Scientist: The binder covers a surface of strands and adjoining loops, where acidic side chains lie among hydrophobic ones. The target is a bacterial DUF2283 domain-containing protein, and the binder is a nanobody, numbered sequentially along its chain.

Target: MRVRVDQQADAIYLDLTGEKIESSEEVADGTILDYDRKSNMVGIEILDASKKTGEINTLQQMSLDVATFS

Starting nanobody: QVQLVETGGGLVQPGGSLRLSCTASGFKFRRSAMNWVRQAPGKGLEWLSGISAASFEAYYADSVKGRFTISRDNAKNTLYLQMNSLQPDDTAVYFCARAKPSPDGPYFDYWGQGTQVTVSS

The two are predicted to dock like this:
């Protein structure tokens, strides 16, 4: 999974699978799901990101908490 | 009313360059993945390139990879195709289009009228 931030566009992209985006649909204001040819979700685009997550500059640093399995 | 208007086509010599523009209105352009497609005389449609809504990802058909560059300016509701190293086989009407998902795969639900590109010496 890859997370990309574009400060100038005020946007975030979650690349879930690395697969080609064949189509997209906005499912909520500024939240777009990206799909492959079989309509599997491959990514999430978040527009107007500062309005949703705070200032975009603070999103240049991210933390990831990963639960470990026993 | 949905409208896609392509401009920037014309006559160019082999090896030349053109930049196509597509101005969108009547839908949320910046919320849509966009594509360039062409149709040569007497041929079917050929998908050339696509770009995601926020411009993070761009894709190219093998026939144009390395020569064409897709981009967009969401503030101007405009899609671009920079075409370099043009050859006679690139002669076609060029369209911009939006793709929507469906259970049977993606389909283009909005199309422009197209702009003619002719490559000849």
């Amino acid at each position: 999974m890859r997370v990309r931030v574009d400060q100038q566009a005020d946007a975030i992209y979650l690349d879930l699978t690395g697969e080609k985006i064949e189509s997209s649909e906005e499912v909520a204001d500024g939240t777009i799901l990206d799909y492959d040819r079989k309509s599997n979700m491959v990514g999430i685009e978040i527009l107007d990101a500062s309005k949703k997550t705070g200032e975009i500059n603070t999103l240049q640093q991210m933390s990831l908490d990963v639960a470990t399995f026993s | 009313q949905v409208q896609l208007v392509e401009t920037g086509g014309g006559l160019v010599q082999p090896g030349g360059s053109l930049r196509l523009s597509c101005t969108a209105s009547g839908f949320k352009f910046r919320r849509s993945a966009m594509n360039w497609v062409r149709q040569a005389p007497g041929k079917g449609l050929e998908w050339l390139s696509g770009i995601s809504a926020a411009s993070f990802e761009a894709y190219y058909a093998d026939s144009v990879k390395g020569r064409f560059t897709i981009s967009r300016d969401n503030a101007k509701n405009t899609l671009y195709l920079q075409m370099n190293s043009l050859q006679p086989d690139d002669t076609a009407v060029y369209f911009c289009a939006r793709a929507k998902p469906s259970p049977d795969g993606p389909y283009f639900d909005y199309w422009g009228q197209g702009t003619q590109v002719t490559v000849s010496s």

Colleague: Every structure here, and every gain, loss or neutral effect, is a computational estimate rather than a measurement.

Scientist: Take R30N/S52R/S102G. Binder R30 forms a salt bridge with target D48, S52 grazes target I21 and E45, and S102 makes a backbone hydrogen bond to target S39. Would this likely compromise the hold?

Colleague: Unlikely; the predicted hold tightens, making this mutant the incumbent, the design we build on and compare against. N30 loses the bridge, G102 keeps the bond, and R52 pairs with target D15 and D34 but sits near target R4. No substitution can be credited alone.

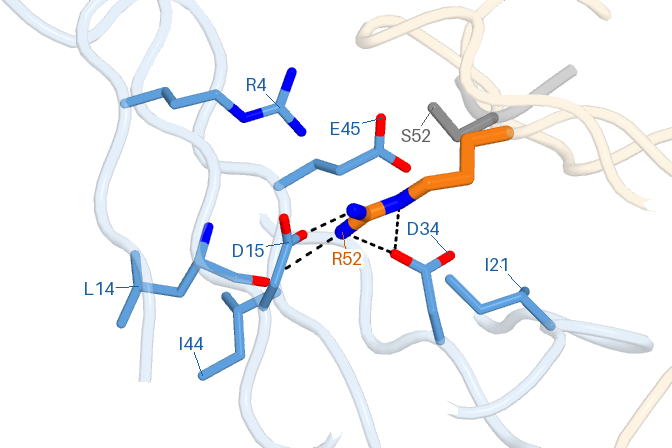
S52R, with the old side chain gray, the new one orange, and target residues including R4, D15 and D34 blue. Throughout, dashed lines are the polar contacts of just the one model drawn; only those that persist from model to model count as bonds in the text.

Scientist: In CDR2, Y59 rests against target K20 and I21. Does Y59N cost any predicted binding?

Colleague: No, modelled binding holds, and the incumbent stays. N59 retains only target K20; contacts gained elsewhere may compensate.

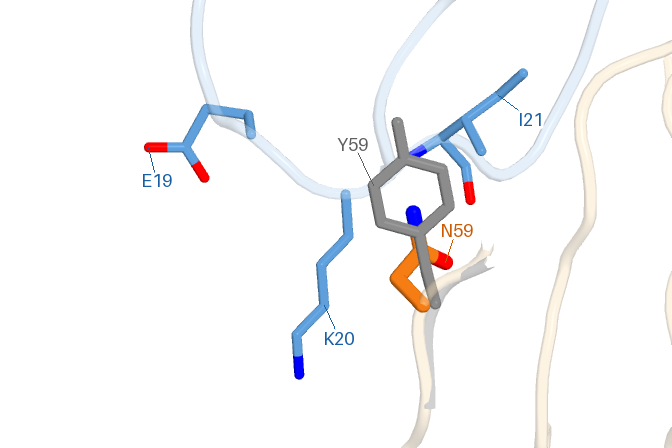
Y59N beside target E19, K20 and I21.

Scientist: In CDR1, R31 pairs with target E26, D29 and D48 and touches I32 and L47. Does R31S reduce the computed hold?

Colleague: Yes, the computed hold is reduced. S31 hydrogen-bonds to target E26 and touches I32, which apparently cannot replace the salt bridges here.

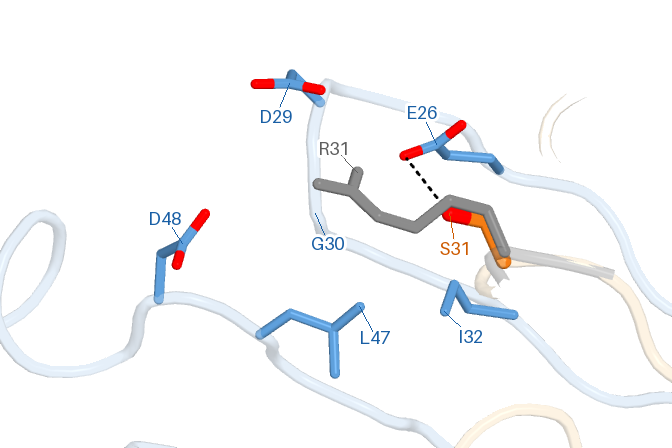
R31S among target E26, D29, I32 and D48.

Scientist: R31S/R52S also removes the arginine pairing with target D15 and D34. Is this mutant predicted to bind more strongly?

Colleague: Yes, it is predicted stronger and becomes the incumbent. S31 again bonds to target E26, and S52 makes little contact. Binder K28 gains a bridge to target D29, and binder F56 regains a backbone bond to target R4. Only R52S separates this from the previous mutant, so arginine's bulk or its charge near target R4 may have been a burden.

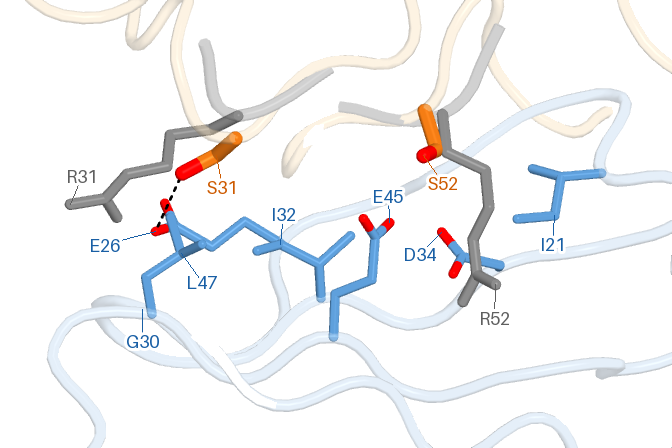
R31S/R52S with target I21, E26, I32, D34 and E45.

Scientist: Binder S31 bonds to target E26, E57 pairs with target R4, and A99 touches target S23. Would S31R/E57R/A99E likely compromise the hold?

Colleague: Yes, the predicted loss is large. R31 recovers its bridges and R57 pairs with target D15, but E99 finds no steady partner, and binder K28 loses target E26. Giving up the bridge to target R4 may contribute, though the effects cannot be separated.

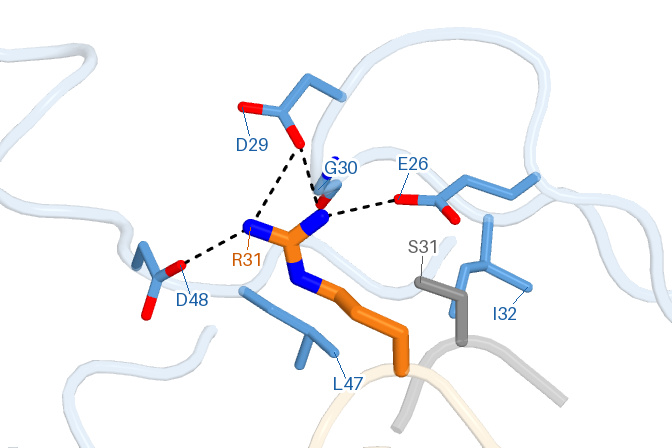
S31R near target E26, D29, L47 and D48.

Scientist: Binder Y59 now hydrogen-bonds to the backbone of target I21, besides packing there and on K20. Does Y59I cost any modelled binding?

Colleague: Yes, much of the modelled binding is lost. I59 touches only target K20, and binder E57 loses its bridge. Asparagine was tolerated before that backbone bond appeared, so tyrosine may matter more in this incumbent.

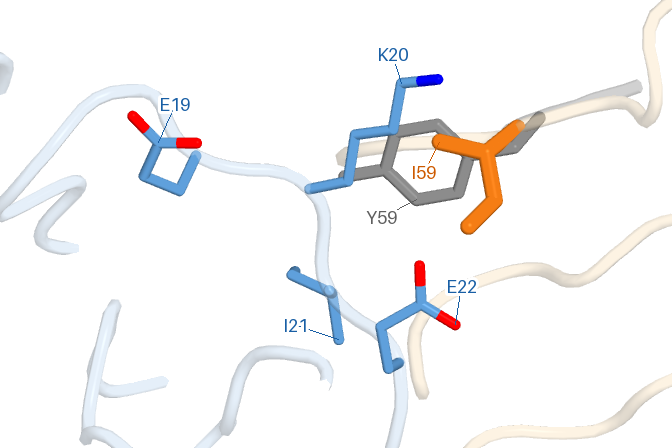
Y59I beside target K20, I21 and E22.

Scientist: Binder A33 skims target S23 and S24, S52 skims target I21 and E45, and F56 lies against target R4, D6, A11, I12 and Y13. Does A33Q/S52M/F56I reduce the expected hold?

Colleague: Yes, the expected hold weakens. Q33 and M52 add packing, but I56 keeps only target R4 and D6. Losing the broad aromatic ring plausibly outweighs those additions.

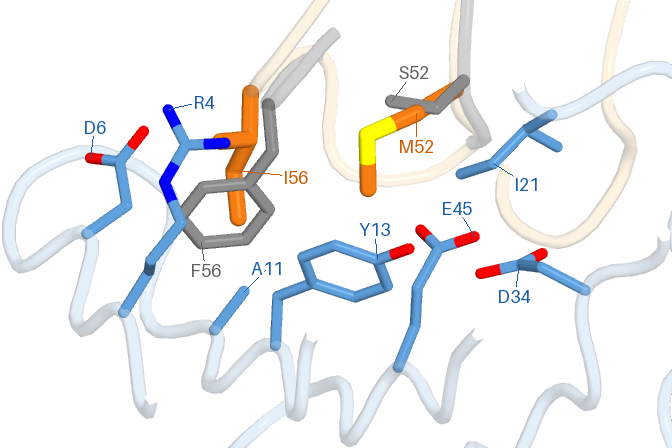
F56I and S52M with target R4, D6, Y13, I21 and E45.

Scientist: Binder E57 pairs with target R4 and touches I21, close to the like-charged D15. Is E57P a stronger binder in the predictions?

Colleague: No, it is predicted far weaker. P57 touches target Y13 and I21, but the bridge goes, as does binder F56's backbone bond. Proline probably distorts this stretch while removing a useful charge.

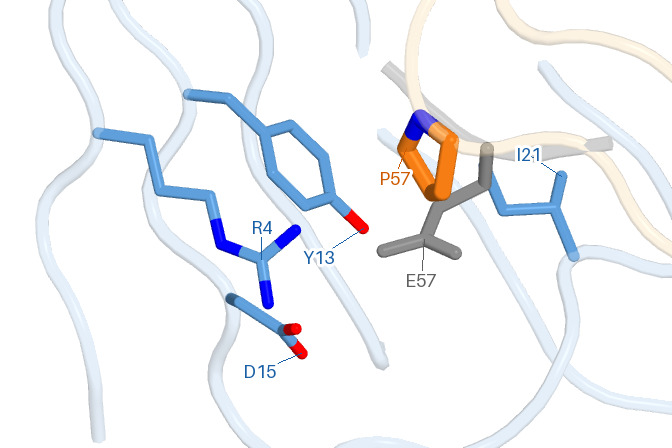
E57P among target R4, Y13, D15 and I21.

Scientist: Y59H/P101N changes the tyrosine on target K20 and I21 and the CDR3 proline on target S23, E25 and Y35. Would it likely compromise the hold?

Colleague: Yes, severely, by prediction. The binder cannot be placed reliably, so no new contacts explain the result.

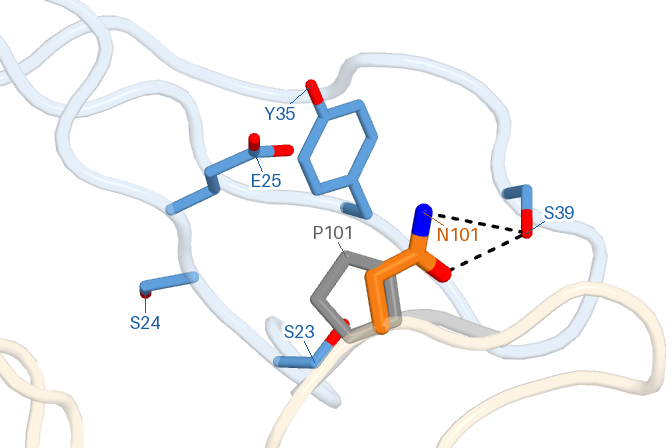
P101N with target S23, E25 and Y35.

Scientist: Does S31R/F56W/E57D cost any computed binding? The serine touches target E26 and I32, the phenylalanine covers the patch around target Y13, and the glutamate reaches target R4 and I21.

Colleague: Yes, computed binding falls sharply, although R31 regains its bridges and W56 touches more of the target. D57 keeps target R4 but misses I21, and binder Y59 loses its backbone bond. The shorter acid or larger ring may shift CDR2.

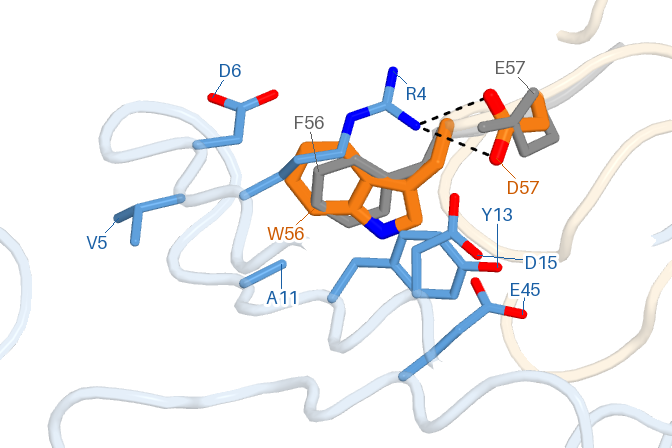
F56W and E57D with target R4, Y13, D15 and E45.

Scientist: Binder K28 pairs with target E26 and D29, while S31 meets target E26 and I32. Does K28F/S31H reduce the modelled hold?

Colleague: Yes, the modelled hold loosens. H31 still bonds to target E26, but F28 hardly reaches it. This acidic patch probably prefers lysine's charge to a neutral ring.

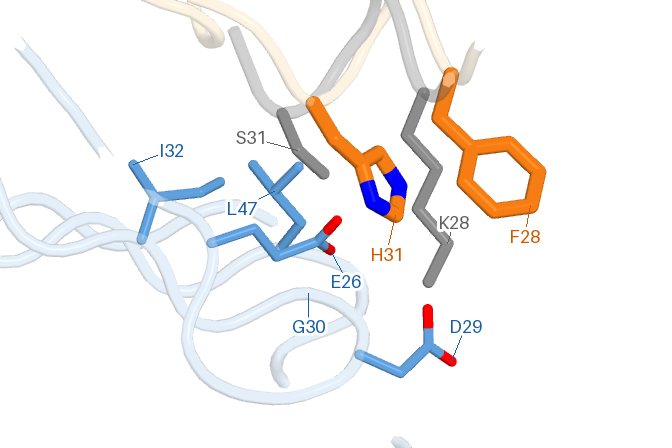
K28F/S31H near target E26, D29, I32 and L47.

Scientist: In CDR1, A33 only brushes target S23 and S24. Is A33Y expected to be a stronger binder?

Colleague: Yes, it is predicted far stronger and becomes the incumbent. Y33 lies along target I21, E22 and S23 and hydrogen-bonds to the I21 backbone. The ring seems to fill space that alanine leaves empty, with the hydroxyl likely anchoring it.

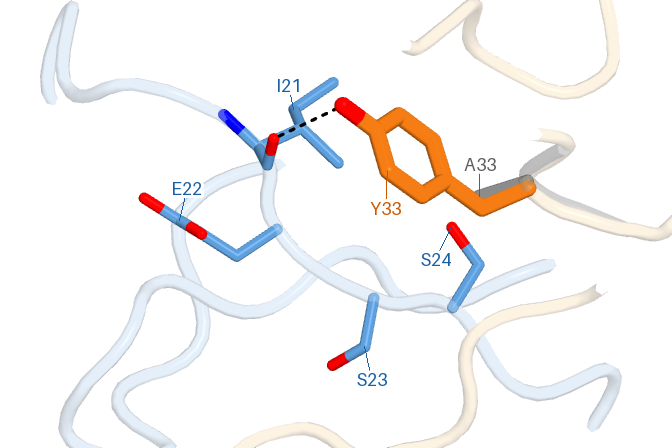
A33Y beside target I21, E22, S23 and S24.

Scientist: In CDR3, P106 sits against target E22 and R37. Would P106E likely compromise the hold?

Colleague: Yes, a weaker hold is expected. E106 gains a bridge to target R37 but brings negative charge beside target E22. That repulsion, or losing proline's rigidity, may outweigh the bridge.

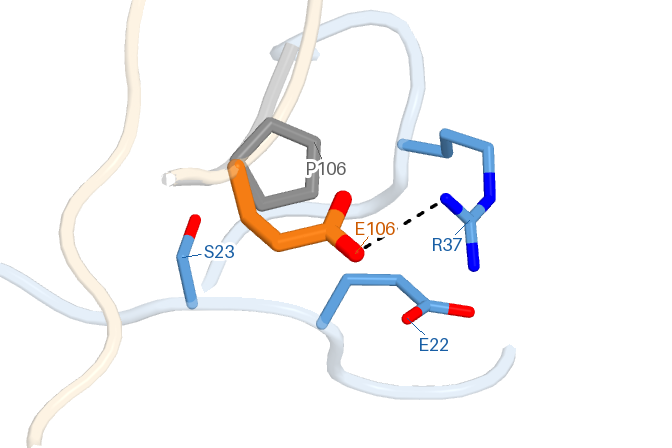
P106E with target E22, S23 and R37.

Scientist: Binder A53 makes a backbone bond to target E45, K100 pairs with target E25, and P101 covers target S23 through E25 and Y35. Does A53Y/K100Q/P101L cost any predicted binding?

Colleague: Yes, predicted binding drops steeply. No dependable arrangement of the complex emerges, leaving the cause unresolved.

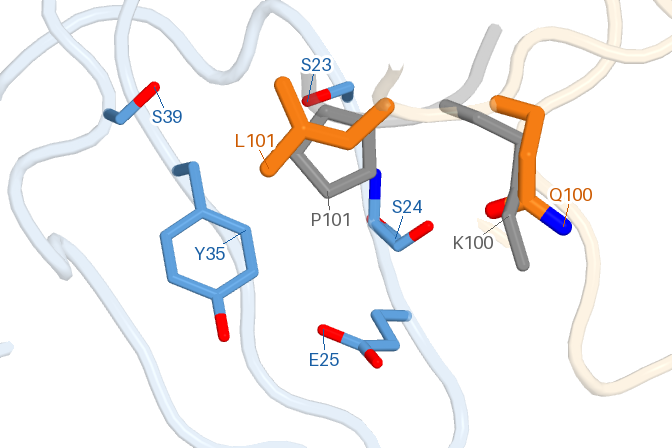
P101L and K100Q with target S23, S24, E25 and Y35.

Scientist: Binder G102 has a backbone bond to target S39. Does G102S reduce the computed hold?

Colleague: No, the computed hold is about the same, and the incumbent keeps glycine. S102 makes the same bond, suggesting that either small residue serves.

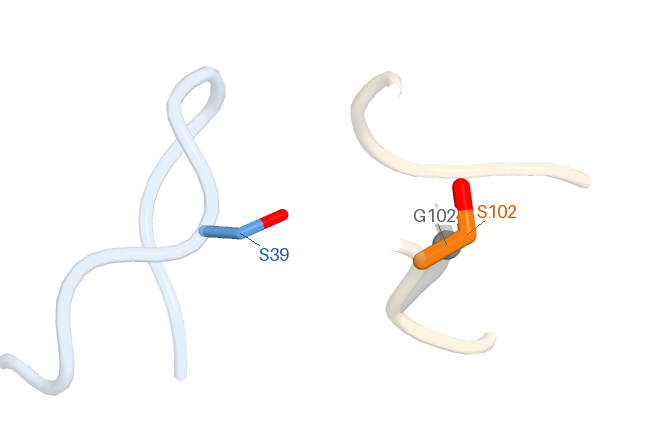
G102S beside target S39.

Scientist: F56L/Y59A replaces the ring on the patch around target Y13 and the ring on target K20 and I21. Is this mutant predicted to bind more strongly?

Colleague: No, it is predicted much weaker. L56 keeps the backbone bond but loses target V5, A11 and I12, while A59 retains only target K20. The smaller side chains probably cover too little, though their shares of the loss are unknown.

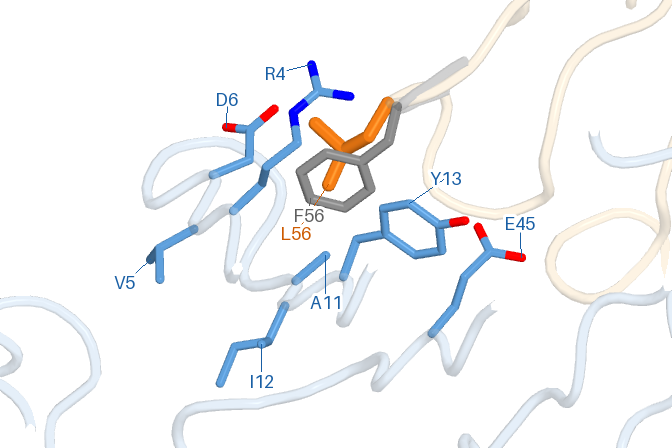
F56L among target R4, V5, D6, A11, I12 and Y13.

Scientist: Which design ranks best overall?

Colleague: The one carrying R30N/R31S/A33Y/S102G. Its predicted binding is far better than the starting nanobody's, with moderate confidence in the modelled interface.

Final nanobody: QVQLVETGGGLVQPGGSLRLSCTASGFKFNSSYMNWVRQAPGKGLEWLSGISAASFEAYYADSVKGRFTISRDNAKNTLYLQMNSLQPDDTAVYFCARAKPGPDGPYFDYWGQGTQVTVSS

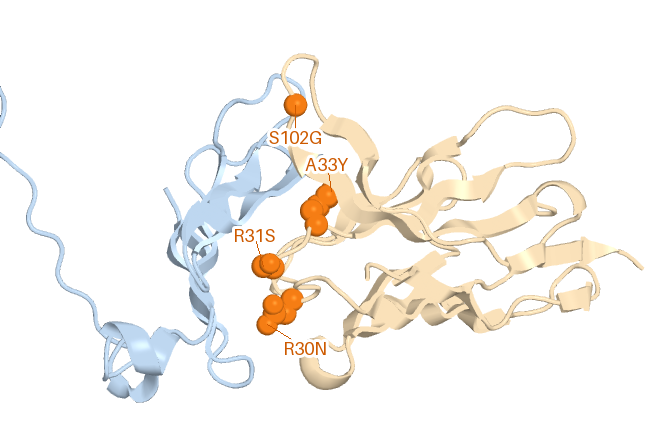
The final complex, with the target pale blue, the binder pale orange, and side chains that differ from the start as orange spheres.

Scientist: What does this target want from a binder?

Colleague: The predictions favor aromatic binder residues: Y33 and Y59 packing around target I21 and bonding to its backbone, and F56 across the strands bearing target R4 and Y13. Y33 has the clearest support. They also favor complementary charges, with binder K28 facing target E26 and D29, E57 facing target R4, and K100 facing target E25.

Elsewhere the favored binder keeps serines at 31 and 52, alanines at 53 and 54 with backbone bonds to target E45, a small residue at 99 and 102, and prolines at 101 and 106, though several of these are never varied alone. The predictions argue against proline at 57, isoleucine at 59, glutamate at 106, and shrinking the rings at 56 and 59 together. An added salt bridge is no guarantee of better predicted binding, especially when it puts a like charge nearby.